Mutating a minibinder against an Aerococcus MaoC-like protein

Target, the MaoC-like protein or possibly one domain of it: MEAIYLENCQVGLTFKSRSYHLSEEEAINFAKKYDPQPFHLDKQAAEDSFFKQLCASGWLVTSIMMRLMVESIPFKHGDIGAGVTLNWTKPVYPGDDLHIEGEITDFKPSKSKSDRGIAYVSVKVINQENDVVLENESKVVVFSKDKDFS

Starting binder: SEEAEIIREMLAIVQDMVDKKKIDDDGLEKGFLLMIKSPGYAKQLANLAFALIFYLRFVQSGDDDEDFKELAQENYDIIKKYEKELAEILENS

A model of the two together, with the target as the first chain:
Amino acid sequence: MEAIYLENCQVGLTFKSRSYHLSEEEAINFAKKYDPQPFHLDKQAAEDSFFKQLCASGWLVTSIMMRLMVESIPFKHGDIGAGVTLNWTKPVYPGDDLHIEGEITDFKPSKSKSDRGIAYVSVKVINQENDVVLENESKVVVFSKDKDFS
Amino acid sequence: SEEAEIIREMLAIVQDMVDKKKIDDDGLEKGFLLMIKSPGYAKQLANLAFALIFYLRFVQSGDDDEDFKELAQENYDIIKKYEKELAEILENS
Repeated sequence: MEAIYLENCQVGLTFKSRSYHLSEEEAINFAKKYDPQPFHLDKQAAEDSFFKQLCASGWLVTSIMMRLMVESIPFKHGDIGAGVTLNWTKPVYPGDDLHIEGEITDFKPSKSKSDRGIAYVSVKVINQENDVVLENESKVVVFSKDKDFS
Repeated sequence: SEEAEIIREMLAIVQDMVDKKKIDDDGLEKGFLLMIKSPGYAKQLANLAFALIFYLRFVQSGDDDEDFKELAQENYDIIKKYEKELAEILENS
């Protein structure tokens, strides 16, 4: 896919990632280090919890989304963030296959500088059952194709 | 409740940095730890924290750039949205 920059960034552009397989080992290891809730670590604790089953940390799901975004939404100058909101809509379980679908939903050229603008990007993380598990609304700074930062 | 105290403390941290218009490293660390302790309100707490970080990024620039002012205002509106949601949660707890 061609890189995205000011001159080719348009509302309605869509993106789809590869599938990412989430293993139980990865889910447990992430939780041990970063989000050690009992229902992310131990199957019996999870069965006794609100979630009823061992599930992945929402922060791991977000990290997977970011990886797939970098791979699939090729902003020429990188993902230069200007805003983010997230909504974890459904639990993710070890063994799930996740992919993203993204869309540029709005674009606002800079009023003061002709070499940049703000892209508004909606991203959904989707599991193997075609359920949305995470929603992301992002604002990304985009620059002219030949922008020189020197 | 423990969750109510987490929400009150987070709101205080956010308001302090908004009032100062300046990132406070200790406040950011405390806010992150509060987020982890309250998985039931992670959406509200996380989005409040993200909006705060981006608000302060554009306000602290000191730049009179109209685009930075607009981005700061958009993030400020999100801060107020989640502050309101969290305040409503406190009223109903």

The site centers on a target strand, A82 to W88. On one side lies W59, which the binder meets with helices 2 and 3. On the other, binder helix 4 faces target I118, Y120 and the lysines K108, K111 and K139. All complexes here are models, and all binding outcomes are predictions drawn from them. Each design is built on and compared with the incumbent, the best so far.

Design 1. Carrying I36F, the binder is predicted to bind more strongly than the starting sequence. In helix 2, I36 offers only a backbone hydrogen bond to target Q37. Phenylalanine keeps that bond and packs against target Y34, D35 and W59, plausibly because its ring reaches an aromatic patch that isoleucine cannot. I36F is kept.

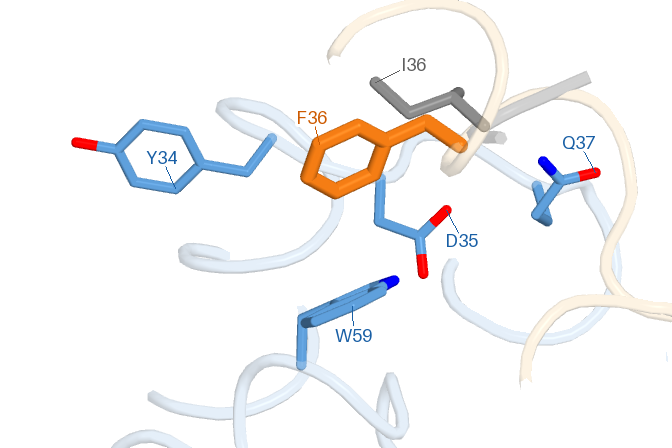
I36F beside target Y34, D35, Q37 and W59, with the old side chain gray, the new one orange and target residues blue. Only one of the repeated predictions is pictured each time, with dashes for its possible hydrogen bonds; the text counts only contacts that most of the models share.

Design 2. With K43R, the binder's predicted hold loosens. Either side chain at this helix 3 position rests on target N87, but binder F36 loses target D35 and binder P39 loses target F39. The bulkier arginine tip may disturb this end of the interface. K43 stays.

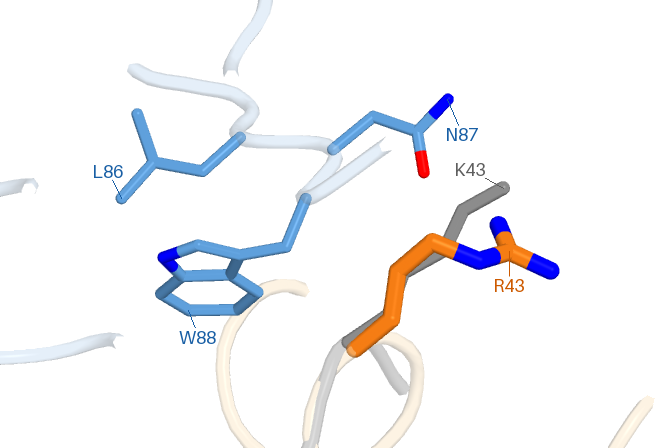
K43R with target L86, N87 and W88.

Design 3. After L71V, predicted binding improves. The shorter helix 4 side chain keeps target I118 and gives up A82. Binder F68 now packs on target R116, while binder D63 pairs with target K113 and binder D65 hydrogen-bonds to target S110. Binder R57, F58 and D67 lose their respective contacts with target G81, A82 and S110. Valine may let the helix settle closer to the target's lysine-rich loop. L71V is carried forward.

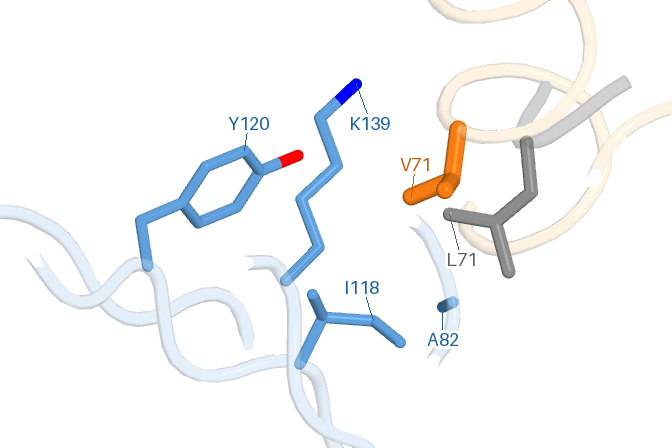
L71V with target A82, I118, Y120 and K139.

Design 4. Judged against the incumbent, the F54H variant's computed hold is neither firmer nor looser. In helix 3, F54 covers target G81 through V84, whereas histidine covers only A82 and G83. Binder D65 also comes to rest on target K113. A smaller ring seems sufficient over this stretch of exposed backbone, but the incumbent stands.

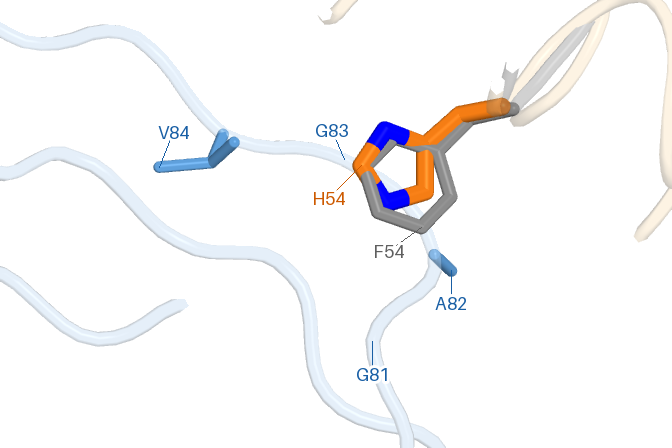
F54H over target G81 to V84.

Design 5. With F54H+I79V, recognition of the target is expected to improve. H54 sits as in design 4, and position 79 in helix 4 has no lasting target contact as either residue. Binder N75 gains a hydrogen bond to target K139. Since F54H alone is neutral, I79V appears to make the difference, at least alongside histidine, perhaps by adjusting how helix 4 sits. Both mutations are kept.

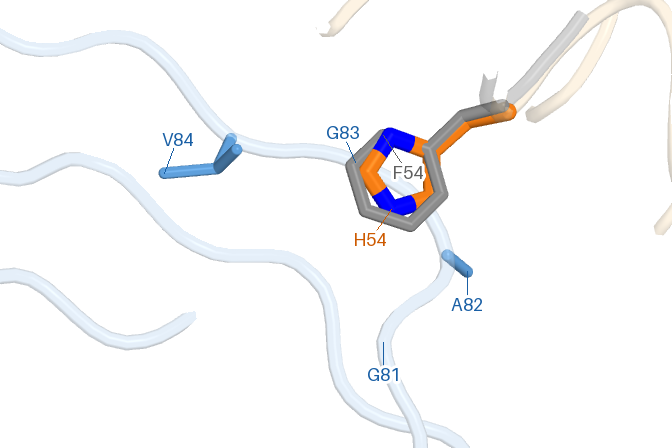
F54H, from F54H+I79V, over target G81 to V84.

Design 6. Carrying F36W+E74G, the binder forms a far weaker predicted interaction than the incumbent. Tryptophan still lies against target Y34 and W59. Glycine in helix 4, however, removes E74's salt bridges to target K108 and K139 and its hydrogen bond to Y120, and the bond from binder N75 to target K139 goes too. Glycine also tends to destabilize helices. E74G is the likelier cause, though neither mutation is tested alone, and both are dropped.

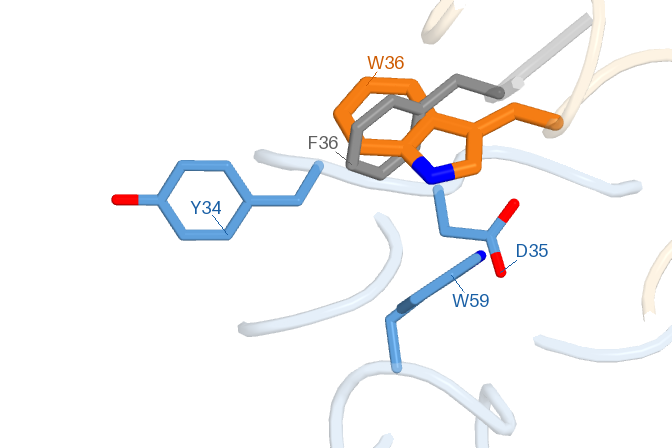
F36W, from F36W+E74G, beside target Y34, D35 and W59.

Design 7. With H54S, the modeled hold loosens. Serine only grazes target A82 and G83, on which histidine packs. These small residues offer little side chain of their own, so the binder probably has to supply the bulk. H54 stays.

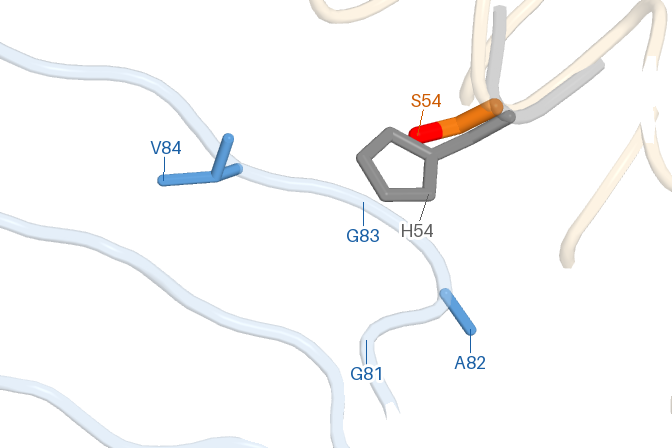
H54S over target G81 to V84.

Design 8. After V71D+E74Y, predicted binding deteriorates sharply. The binder cannot be placed reliably, so its new contacts are unknown. Aspartate would put a charge where valine meets hydrophobic target I118, and tyrosine would remove the charge that pairs with target K108 and K139. Either could be responsible, and neither is kept.

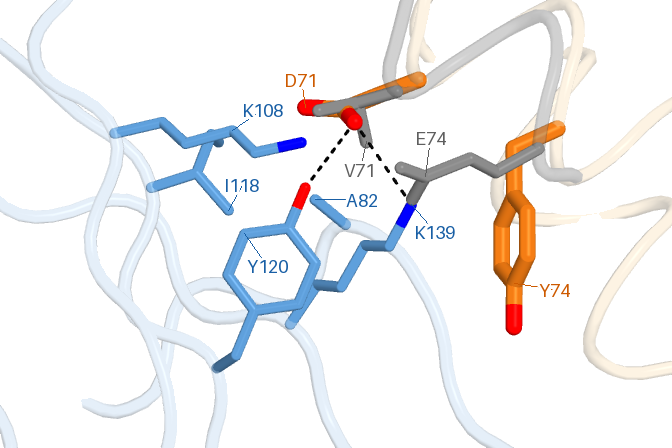
V71D+E74Y with target A82, K108, I118, Y120 and K139.

Design 9. Judged against the incumbent, the D67H variant's predicted hold is looser. D67, early in helix 4, packs on target S110 and engages both the backbone and the charge of K111. Histidine shifts to target K108 and the backbone of P109, and binder E74 loses its salt bridge to K108. New contacts, including one between binder D63 and target R116, apparently do not make up for the missing carboxylate. D67 stays.

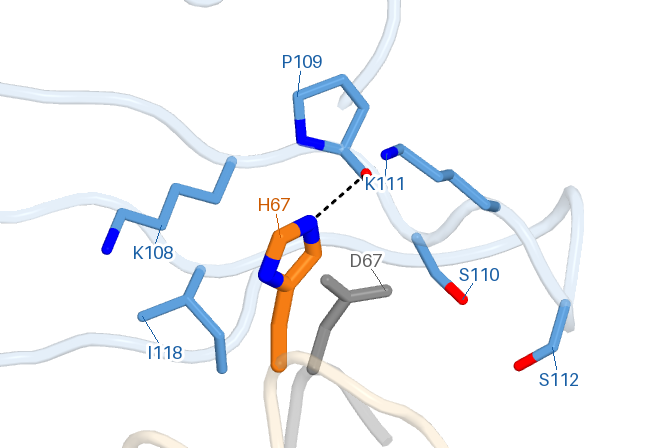
D67H with target K108 to S112 and I118.

Design 10. With K43Y+H54A, recognition is expected to deteriorate greatly. In this incumbent, K43 hydrogen-bonds to target N87 and packs on W88, while tyrosine merely rests on N87. Alanine, like serine before it, scarcely reaches target A82 and G83. Both positions give something up, so the cost cannot be assigned to one. The pair is discarded.

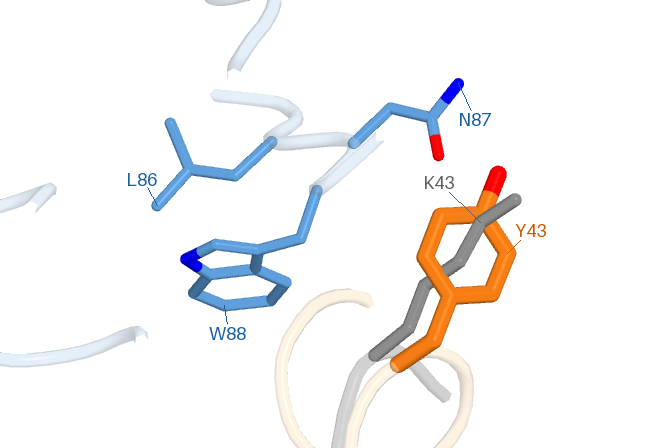
K43Y, from K43Y+H54A, with target L86, N87 and W88.

Design 11. Carrying H54N, the binder is predicted to bind far more weakly. Asparagine still packs on target A82 and G83, and the only evident loss is the bond from binder N75 to target K139. The contacts do not explain so large a drop, though a ring may cover the strand better than a small amide. H54 stays.

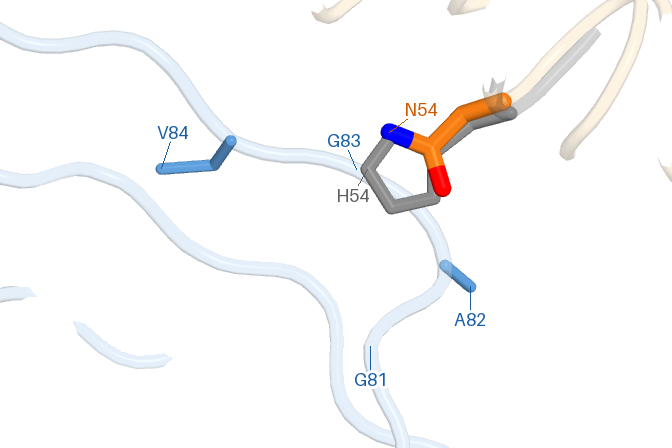
H54N over target G81 to V84.

Design 12. With F68H, the computed hold loosens greatly. F68 in helix 4 lies against target R116, G117, I118 and V141, whereas histidine just brushes R116. Binder K43, D63 and N75 also lose polar contacts. Unlike the exchange at position 54, this one probably costs a hydrophobic anchor for which the smaller, polar ring is a poor substitute. F68 stays.

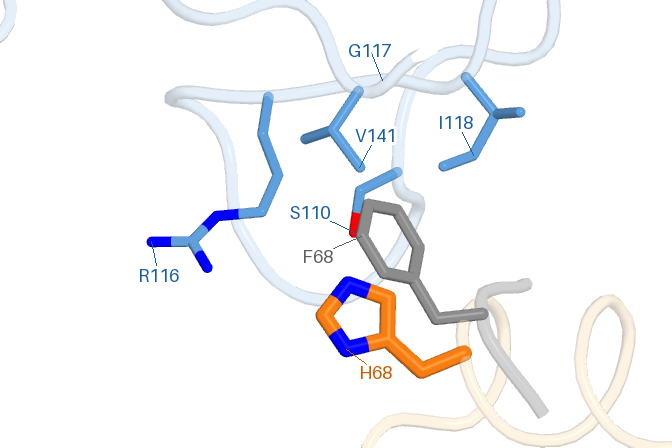
F68H with target S110, R116, G117, I118 and V141.

Design 13. After N47Q, predicted binding deteriorates steeply. N47 in helix 3 packs on target T85 and hydrogen-bonds to the backbone of L86. Glutamine offers the same amide one carbon further out, yet loses the bond and hardly meets the strand. A backbone partner has little freedom to adjust, so side-chain length probably matters. N47 stays.

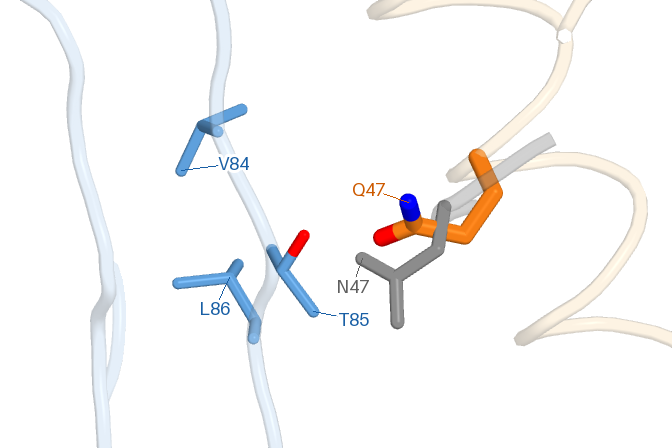
N47Q with target V84, T85 and L86.

Design 14. Judged against the incumbent, the N47L+E74T variant's predicted hold is far looser. No trustworthy placement of the binder emerges. Leucine's side chain cannot hydrogen-bond to the backbone of target L86, and threonine cannot form salt bridges with target K108 and K139. Their separate effects are unknown, and both are dropped.

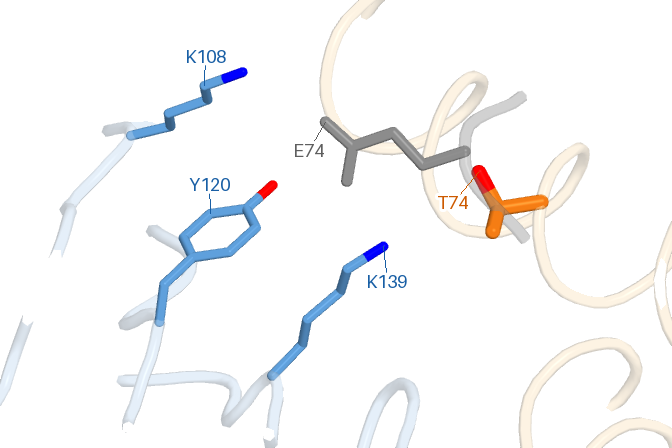
E74T, from N47L+E74T, with target K108, Y120 and K139.

Design 15. With F50L+H54Y, recognition is expected to deteriorate. F50 in helix 3 spans target W59, V84 and L86, but leucine retains only L86. Tyrosine restores coverage of target G81 through V84, while binder K43 and D67 lose polar contacts with target N87 and K111. The shrunken hydrophobic contact at position 50 is a plausible cause, though it is not isolated. The incumbent stands.

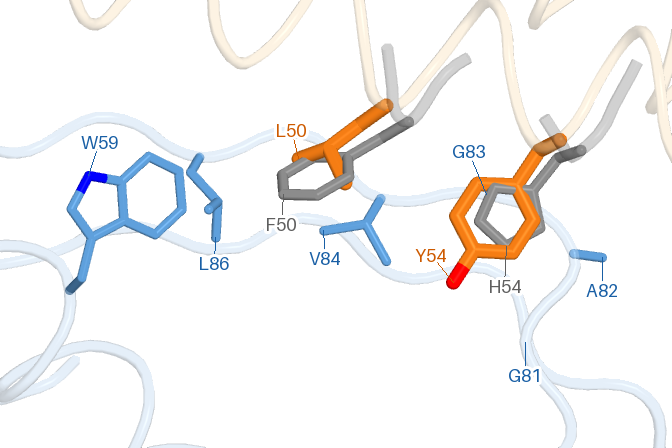
F50L+H54Y with target W59, G81 to V84 and L86.

Design 16. Carrying E70V, the binder forms a predicted interaction that roughly matches the incumbent's. This helix 4 position loses its salt bridge to target K108, and valine finds no stable partner. The bridge seems dispensable, perhaps because binder E74 also serves that lysine. With no gain, E70 stays.

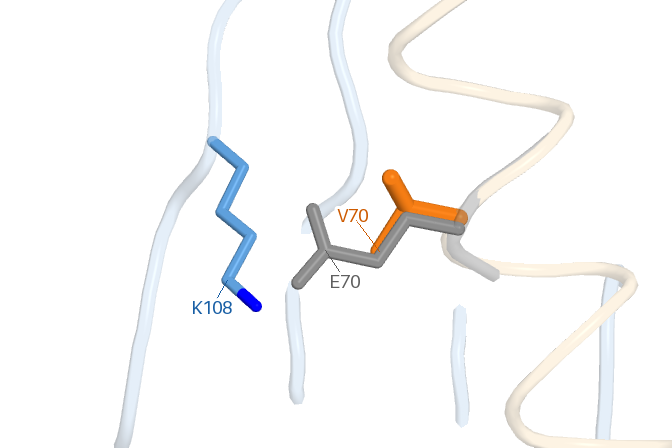
E70V with target K108.

Design 17. With L33E+G40L, the modeled hold tightens. Neither position 33 in helix 2 nor position 40 in the following loop makes a persistent target contact, before or after. Binder P39 does regain its packing on target F39. Replacing a flexible glycine might steady the loop, but the contacts do not show which mutation helps. Both are kept.

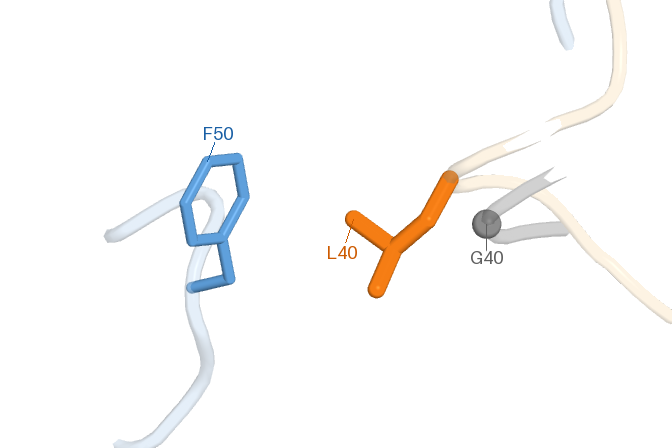
G40L, from L33E+G40L, with the target's F50.

Design 18. After D65E+D67S, predicted binding deteriorates. In the loop before helix 4, D65 hydrogen-bonds to target S110 and S112. Glutamate keeps S110 but trades S112 for K113 and the backbone of K111. Serine at 67 loses the salt bridge and backbone bond to target K111 and only skims that loop. This echoes D67H, although D65E may share the cost. Neither is kept.

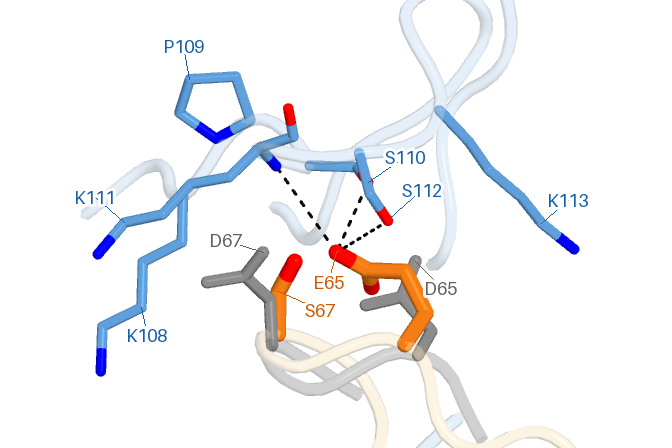
D65E+D67S with target K108 to K113.

The best overall is design 17, which carries L33E+I36F+G40L+F54H+L71V+I79V. It is predicted to bind far better than the starting binder, with a confidently modeled interface.

Final binder: SEEAEIIREMLAIVQDMVDKKKIDDDGLEKGFELMFKSPLYAKQLANLAFALIHYLRFVQSGDDDEDFKEVAQENYDIVKKYEKELAEILENS

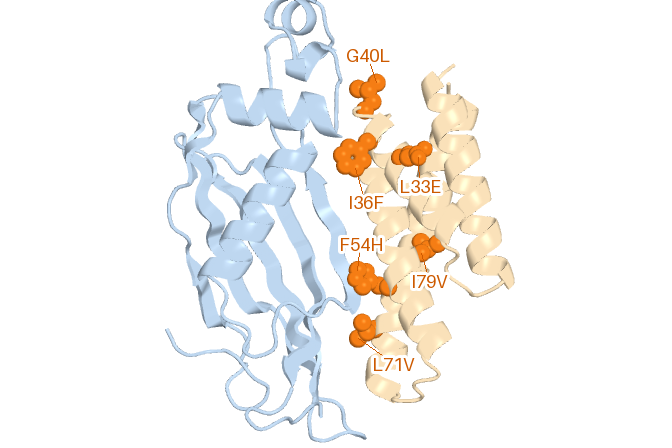
The whole final complex, with the target pale blue, the binder pale orange and side chains that differ from the start as orange spheres.

The predictions favor a binder with aromatic contacts on both sides of the target's central strand. Binder F36 and, less certainly, F50 serve the patch around target W59, while F68 lies against target I118 and V141. Beside it, valine suits position 71 better than leucine. Over the strand itself, the models prefer asparagine at binder position 47 to bond with the backbone of target L86, lysine over arginine at 43, and a ring at 54, where histidine and phenylalanine perform alike.

Toward the target's lysines, the predictions favor acids at binder positions 67 and 74, although 74 is only ever changed alongside another position. The acid at 70 appears optional. Positions outside direct contact also count, as I79V and L33E+G40L suggest. The changes to avoid are serine or asparagine at 54, a longer amide at 47, histidine at 68, and loss of the carboxylates that meet target K111 and K139.